The target is a type II toxin-antitoxin system VapC family toxin from the Bacteroidota/Chlorobiota group.

Target sequence: MVHVSFVTELELLGYPRITGQEDKLIRNFLNDCVVIDLNGQIKNKAVQFRRQYGLKLPDCIIAATACYLGIPIFSADTDFLPVKEIDLMAYKRS

Starting minibinder sequence: QNAEEYLDLVFEDPDTLVVYVGREPRRRVRLDPGGAEGTKRRIVEAIAEVFGTEARVVRKLAQALRELPYPLAIALLRALARDPFAIERPSQ

Here is the predicted structure of the unmutated complex.
């Protein structure tokens, strides 16, 4: 199963001057992914994480999404280390 | 979840894509815009070899990489590599 954040979806579908053919190819791939959208529960958790841990807003959304879905985060960013509610799998920066 | 069960794409530098199984680098592909079609072919081959082609999502990724113009194909790979929810091993 391939999970992608809605940020990835926006980045790809919002690519400057994207053509209809390019859009179709990207959507064809994304349709087989689990695209993780923002919802009220994720937003509430992101607010909680920002208050509790002082994370930058994108990191709050990432952590809240992982927590909501019960899935790990793959990141070398040490900002996630204090967040007890997530499963962090650190690996080499690239 | 065990890190060895995950499949991942990582840019170890701006011009080198590494295809991982867990923490083990399995294939490296150097990006060459001057040889764009060759680069795209080698990337598709590396993904197919390392991830397998049983999962429809992997086949659709390969199709997109083949058919998208080089700049957008690479943008797709960079977006996936930056996504913290790494590509998981496809279910059998």

All structures and outcomes here were computed, so they reflect predicted interfaces rather than measured affinities.

Round 1 made the binder edits F11S, R56H and P90H, and predicted affinity was far lower. Binder Arg56, in helix 2, had formed a salt bridge with target Asp32, which a mostly neutral histidine would struggle to replace. Phe11 and Pro90 had hardly engaged the target. The variant had no reliable binding pose, leaving the cause uncertain, and the starting design was kept.

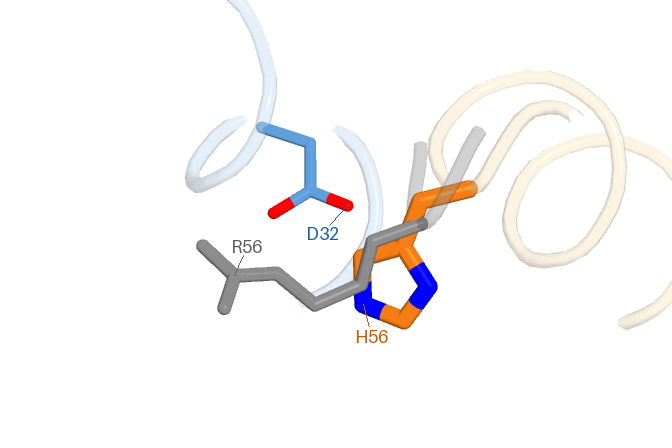
R56H near target Asp32, with the old side chain in gray, the new one in orange and target residues in blue. Throughout, dashed lines are the polar contacts of just the one model drawn; the text goes by what most predictions agree on, which may be fewer bonds.

In round 2, F11Q, A64W and P71M made the modelled interaction much weaker and were dropped. Binder Ala64 and Pro71 had only grazed target Leu25 and Tyr15, respectively. A bulky tryptophan may have crowded helix 2 against the target, but again the model could not place the binder with confidence.

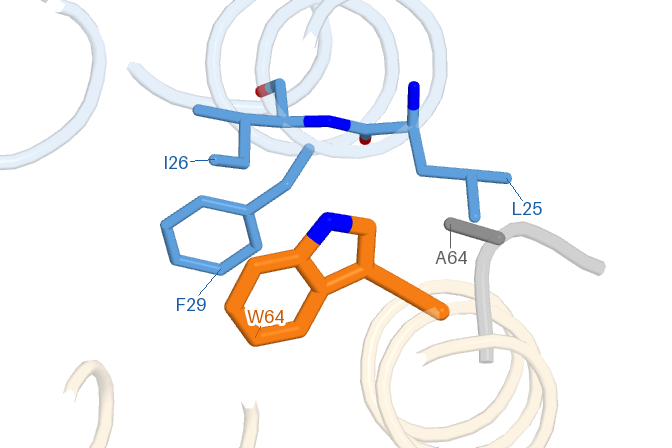
A64W beside target Leu25, Ile26 and Phe29.

Round 3 combined D8E, L61W and L68V, and the modelled interface deteriorated sharply. Binder Asp8 had been peripheral, whereas Leu61 had rested on target Phe29, and Leu68 on target Glu22 and Leu25. Enlarging one leucine and shortening the other may have spoiled that fit, though no dependable pose emerged to show it. The edits were discarded.

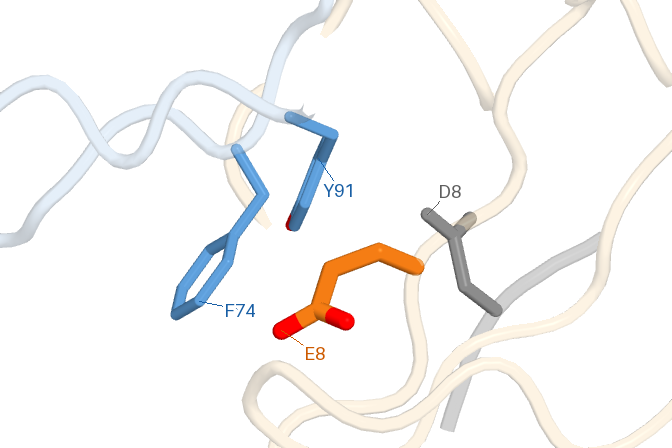
D8E near target Phe74 and Tyr91.

L80R, P84A and A86E, in round 4, were expected to hurt greatly and were rejected. Binder Leu80 had touched target Phe29. In the following loop, Pro84 had met target Ile62 and made a backbone hydrogen bond with target Phe74, which Ala86 also touched. Charges would suit these nonpolar surfaces poorly, but the binder's placement was too uncertain to confirm this.

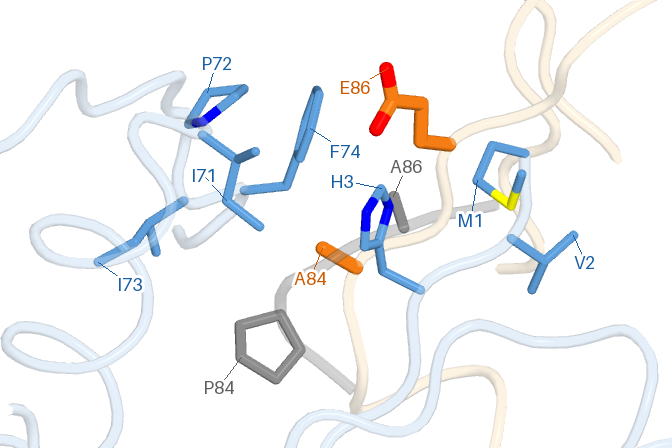
P84A and A86E, overlaid on the earlier design's pose, near target Val2, His3, Ile71 and Phe74.

Round 5 introduced D8V, Y20M and K60R, and the modelled interaction became stronger. On the binder's strands, Val8 now lay against target Phe74 and Met20 against target Tyr91, where the old residues had barely reached the target. Binder Arg60 kept the lysine's salt bridge to target Asp32 and its hydrogen bond to the Asn28 backbone, while binder Glu12 gained a hydrogen bond to target Tyr91. Nonpolar packing on the aromatic rings plausibly helped, although no edit was tested alone. This became the best design so far.

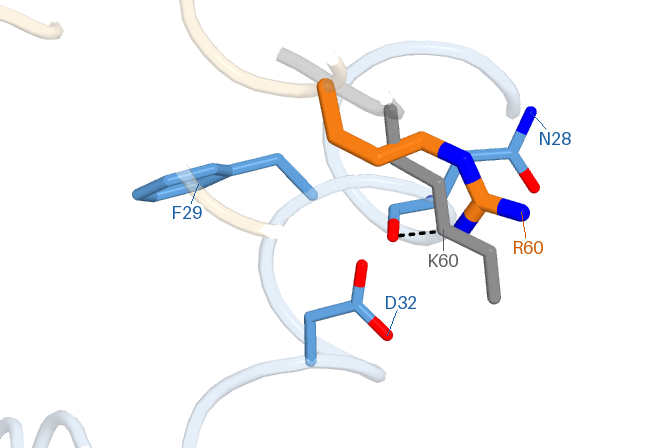
K60R beside target Asn28, Phe29 and Asp32.

With D13E, R60K and E67V in round 6, predicted affinity was lower. Binder Asp13, in strand 1, had formed a salt bridge with target Arg93, which the longer glutamate scarcely touched. Lys60 still paired with target Asp32, and Val67 still met target Leu25. The lost charge pair was a possible cause, and the edits were set aside.

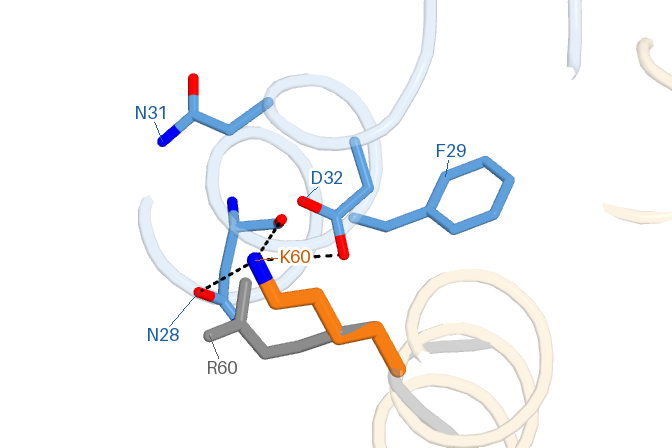
R60K beside target Asn28, Phe29 and Asp32.

The modelled interface also deteriorated in round 7, with E12Q, R23Y and F85Y, so none was kept. Neutral binder Gln12 retained the hydrogen bond to target Tyr91 but lost the salt bridge to Arg93, as did the neighbouring binder Asp13. Tyr23 touched target Met89 as the arginine had. Binder Tyr85 left target Val4 for a patch including Ile62, Ala66 and Ile71, and hydrogen-bonded to the Ile62 backbone. These gains apparently did not cover the losses.

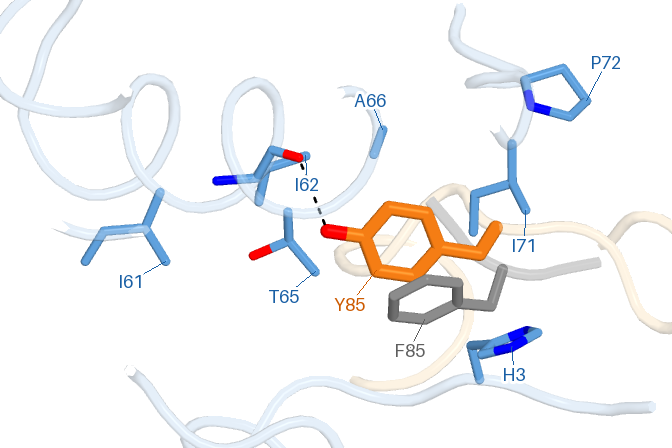
F85Y among target His3, Ile62, Thr65, Ala66 and Ile71.

Round 8 tried R23Q, A64E and A79I, and the modelled interaction was far weaker. Binder Gln23 added a hydrogen bond to the target Ala90 backbone. In helix 3, Ile79 extended the alanine's contact with target Leu12 to Thr8 and Glu11. Binder Glu64, however, put a charge against target Leu25 and Phe29, and nearby Arg60 lost its bond to the target Asn28 backbone. Burying a carboxylate or crowding the helices could have been costly. The variant was abandoned.

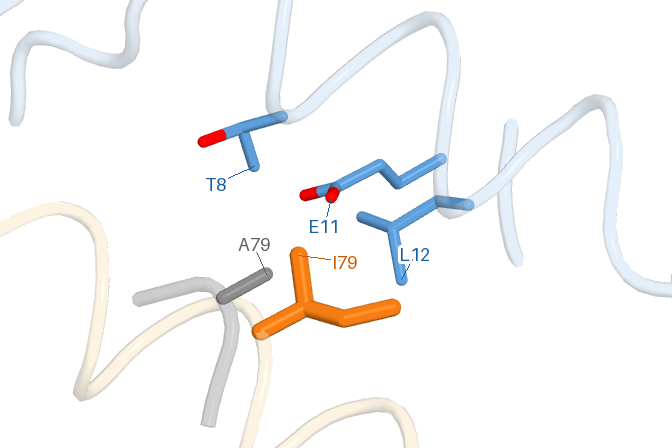
A79I against target Thr8, Glu11 and Leu12.

In round 9, V21L, I43V and P84V raised predicted affinity. Binder positions 21 and 43 had no lasting target contact before or after. In the loop, Pro84 had by now settled against target Ala66, and Val84 added His3, Val4 and Ile71. A branched nonpolar side chain, with a freer backbone than proline, seemed to suit this patch, though the other edits could have acted through the fold. All were carried forward in the new best design so far.

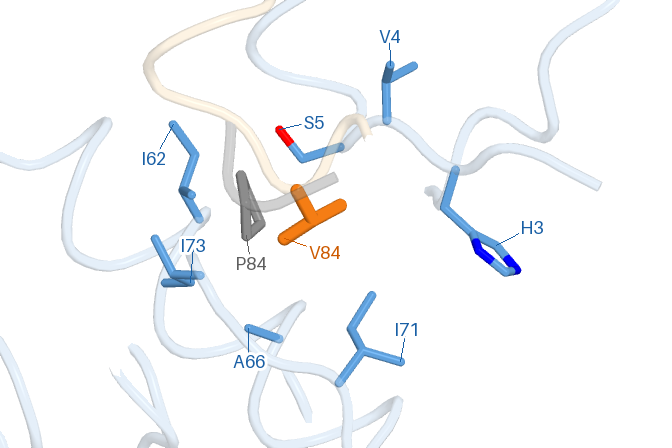
P84V among target His3, Val4, Ala66 and Ile71.

Round 10 brought R60K, L68I and V84P, which were expected to hurt badly. Binder Lys60 preserved the arginine's contacts, but Ile68 no longer reached target Ile26. The restored Pro84 gave up target His3 and Val4 while picking up Ile73, and binder Phe85 also lost Val4. This supported a preference for valine at 84 without isolating it, and the edits were dropped.

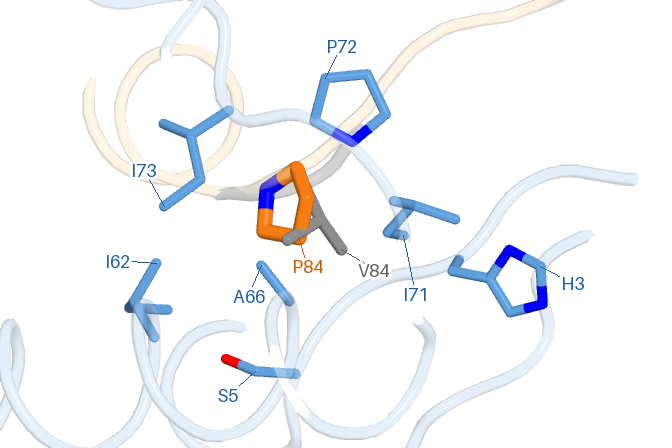
V84P near target His3, Ala66, Ile71 and Ile73.

After V18A, R23E and L76F in round 11, the modelled interaction was weaker. Binder Ala18 lost a marginal contact with target Tyr91, Glu23 stayed on target Met89, and Phe76 lay against target Leu12 and Phe29 just as the leucine had. Binder Ala79 slipped off target Thr8, but such small changes did not clearly explain the result. The best design so far stood.

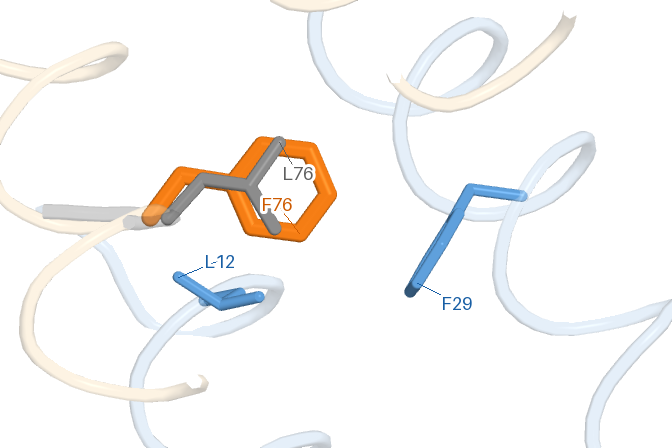
L76F against target Leu12 and Phe29.

Round 12 tested D83E alone, and predicted affinity fell steeply. Binder Asp83, in the loop after helix 3, had hydrogen-bonded to target Ser5 and Thr8. Glutamate kept those bonds, but binder Val84 lost target His3 and Ala66, and Ala79 lost target Thr8. The extra methylene probably displaced the loop, so the same charge was not enough. Aspartate was retained.

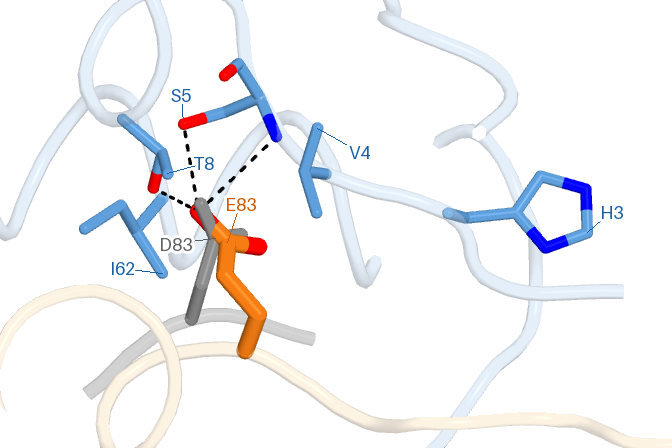
D83E beside target Val4, Ser5 and Thr8.

R82Y, the sole edit of round 13, made the modelled interface deteriorate severely. Binder Arg82, in helix 3, had formed a salt bridge with target Glu11 and rested against Ile62. Tyrosine did neither and touched target Asp77 instead. This acidic neighbourhood appeared to call for a long, positive side chain, and arginine stayed.

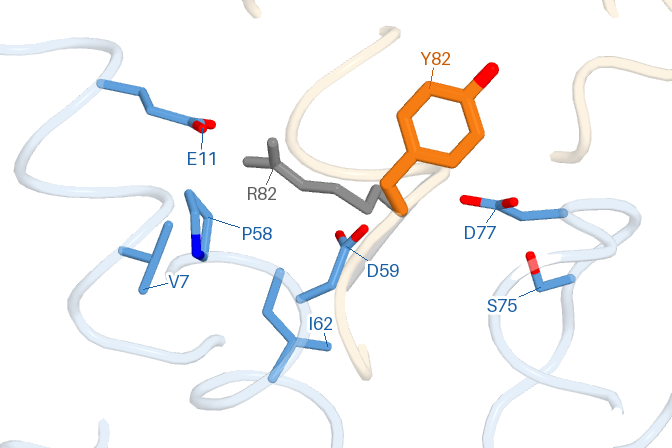
R82Y near target Glu11, Ile62 and Asp77.

In round 14, D83H was expected to hurt considerably. Binder His83 kept a hydrogen bond to target Thr8 and touched Ile62, but lost the aspartate's bonds to the side chain and backbone of Ser5. Binder Val84 again came away from target His3. Together with the glutamate result, this suggested a site that needed a compact hydrogen-bond acceptor. The edit was rejected.

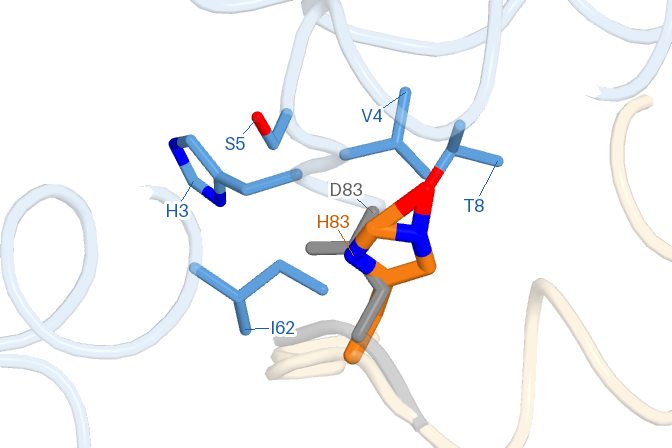
D83H near target Ser5, Thr8 and Ile62.

Round 15 made M20R, R28K and V57I, and predicted affinity was lower. Binder Arg20 added contact with target Phe74 and a hydrogen bond to the Met89 backbone, while Ile57 reached target Val2. However, binder Lys28 lost the arginine's hydrogen bond to target Tyr91, and binder Glu12 and Asp13 lost their hold on target Arg93. Disturbing this polar network may have outweighed the new packing. None of the edits was kept.

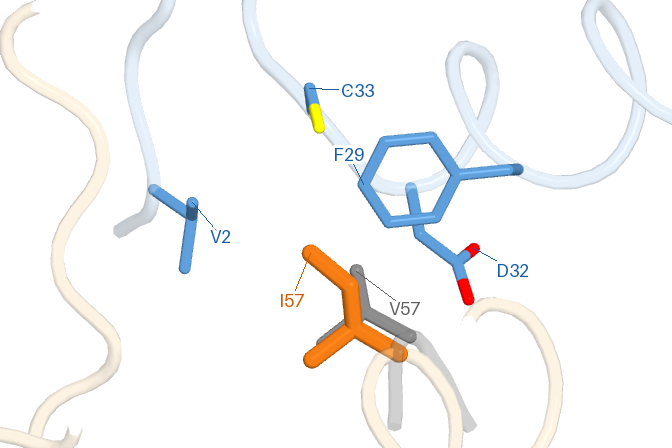
V57I among target Val2, Phe29 and Asp32.

The modelled interaction became much weaker with D13P, R56E and Q63M in round 16. Binder Pro13 could not form the salt bridge to target Arg93, and Met63 lost the glutamine's contact with target Leu25. Binder Glu56 replaced the salt bridge to target Asp32 with a close approach of like charges. Repulsion probably added to the cost of the lost pairs, and the set was discarded.

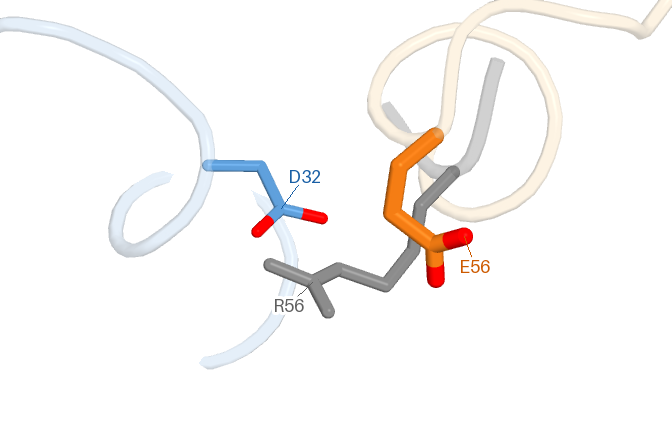
R56E near target Asp32.

Round 17 combined E12K, R56H and F85V, and predicted affinity was again far lower. Binder Lys12 lost the hydrogen bond to target Tyr91 and the contact with Arg93, whose charge it now shared. His56 offered target Asp32 a hydrogen bond in place of a salt bridge. Binder Phe85 had covered target Val2, Val4 and Phe29, whereas the smaller valine touched only Ile71. Each loss could have contributed, and all three edits were dropped.

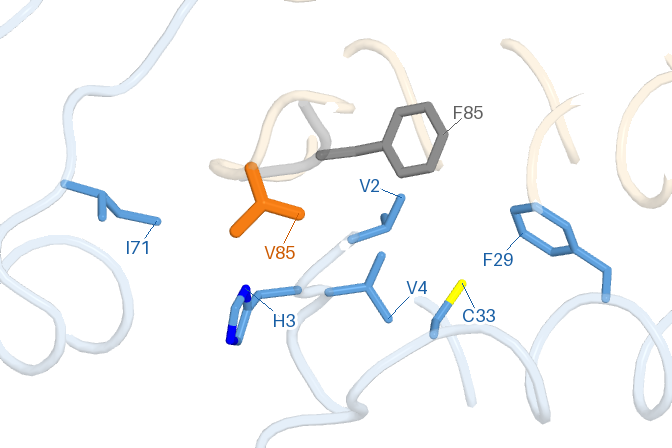
F85V near target Val2, Val4, Phe29 and Ile71.

In round 18, A79K, D83S and V84F made the modelled interface deteriorate. Binder Lys79 gained a salt bridge to target Glu11, and Phe84 spread onto target Ser5, Ile62 and Thr65. Binder Ser83 made a backbone hydrogen bond with target Phe74 but abandoned Ser5 and Thr8, and binder Phe85 lost target Val4. The broader packing apparently could not make up for the aspartate's bonds, so the best design so far was unchanged.

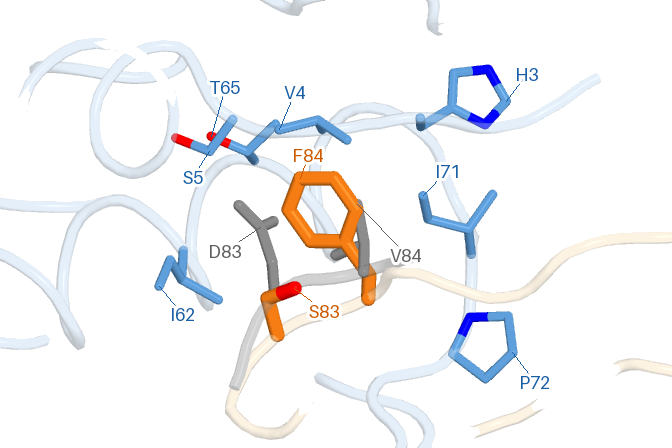
V84F and D83S near target His3, Val4, Ser5, Ile62 and Ile71.

Round 19 made the single edit I87V, and the modelled interaction grew stronger. Binder Ile87, in the C-terminal loop, had rested on target Val2, which the valine only brushed. Elsewhere, binder Ala3 regained target Phe74 and Met89, and Ala79 regained target Leu12. The local contact did not explain the gain, but the shorter side chain may have let the binder settle more closely. The edit was kept.

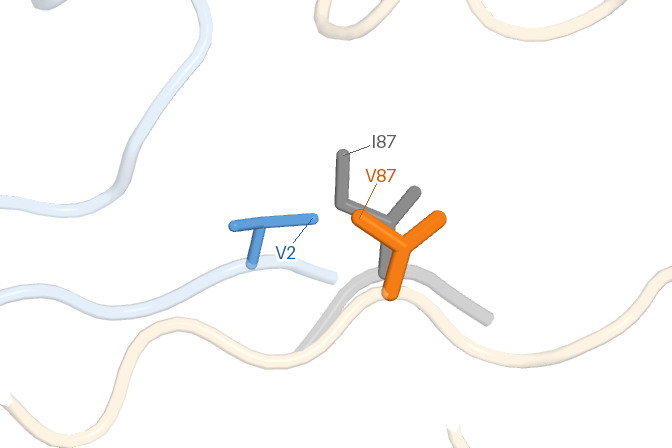
I87V beside target Val2.

The best design overall carried D8V, Y20M, V21L, I43V, K60R, P84V and I87V. Its interface was confidently modelled, and its predicted affinity was far higher than that of the starting design.

Final sequence: QNAEEYLVLVFEDPDTLVVMLGREPRRRVRLDPGGAEGTKRRVVEAIAEVFGTEARVVRRLAQALRELPYPLAIALLRALARDVFAVERPSQ

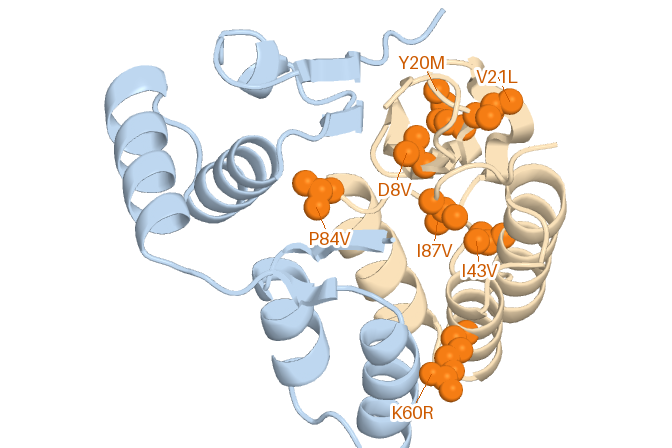
The final complex, with the target in pale blue, the binder in pale orange and side chains that differ from the start as orange spheres.

Against this target, the predictions favored a nonpolar centre bordered by well-matched polar groups. The clearest requirements, each tested by single edits, were binder Asp83, a short acceptor for target Ser5 and Thr8, and binder Arg82, a positive partner for target Glu11. Valine was also preferred to isoleucine at binder position 87.

The other preferences were inferred from combined edits and modelled contacts. Binder Leu61, Leu68, Leu72, Leu76 and Leu80 covered the surface around target Leu12, Leu25, Ile26 and Phe29, while Val84 and Phe85 packed around target Val4. On the binder's strands, nonpolar Val8, Val10 and Met20 suited target Phe74 and Tyr91. Target Asp32 favored positive partners at binder positions 56 and 60, target Arg93 favored acidic ones at 12 and 13, and target Tyr91 took hydrogen bonds from binder Glu12 and Arg28.

The predictions argued against like charges facing target Asp32 or Arg93, new charges on the nonpolar centre, and larger side chains at binder positions 64, 79 and 83. Added contacts seldom paid off when established hydrogen bonds or salt bridges were lost along the way.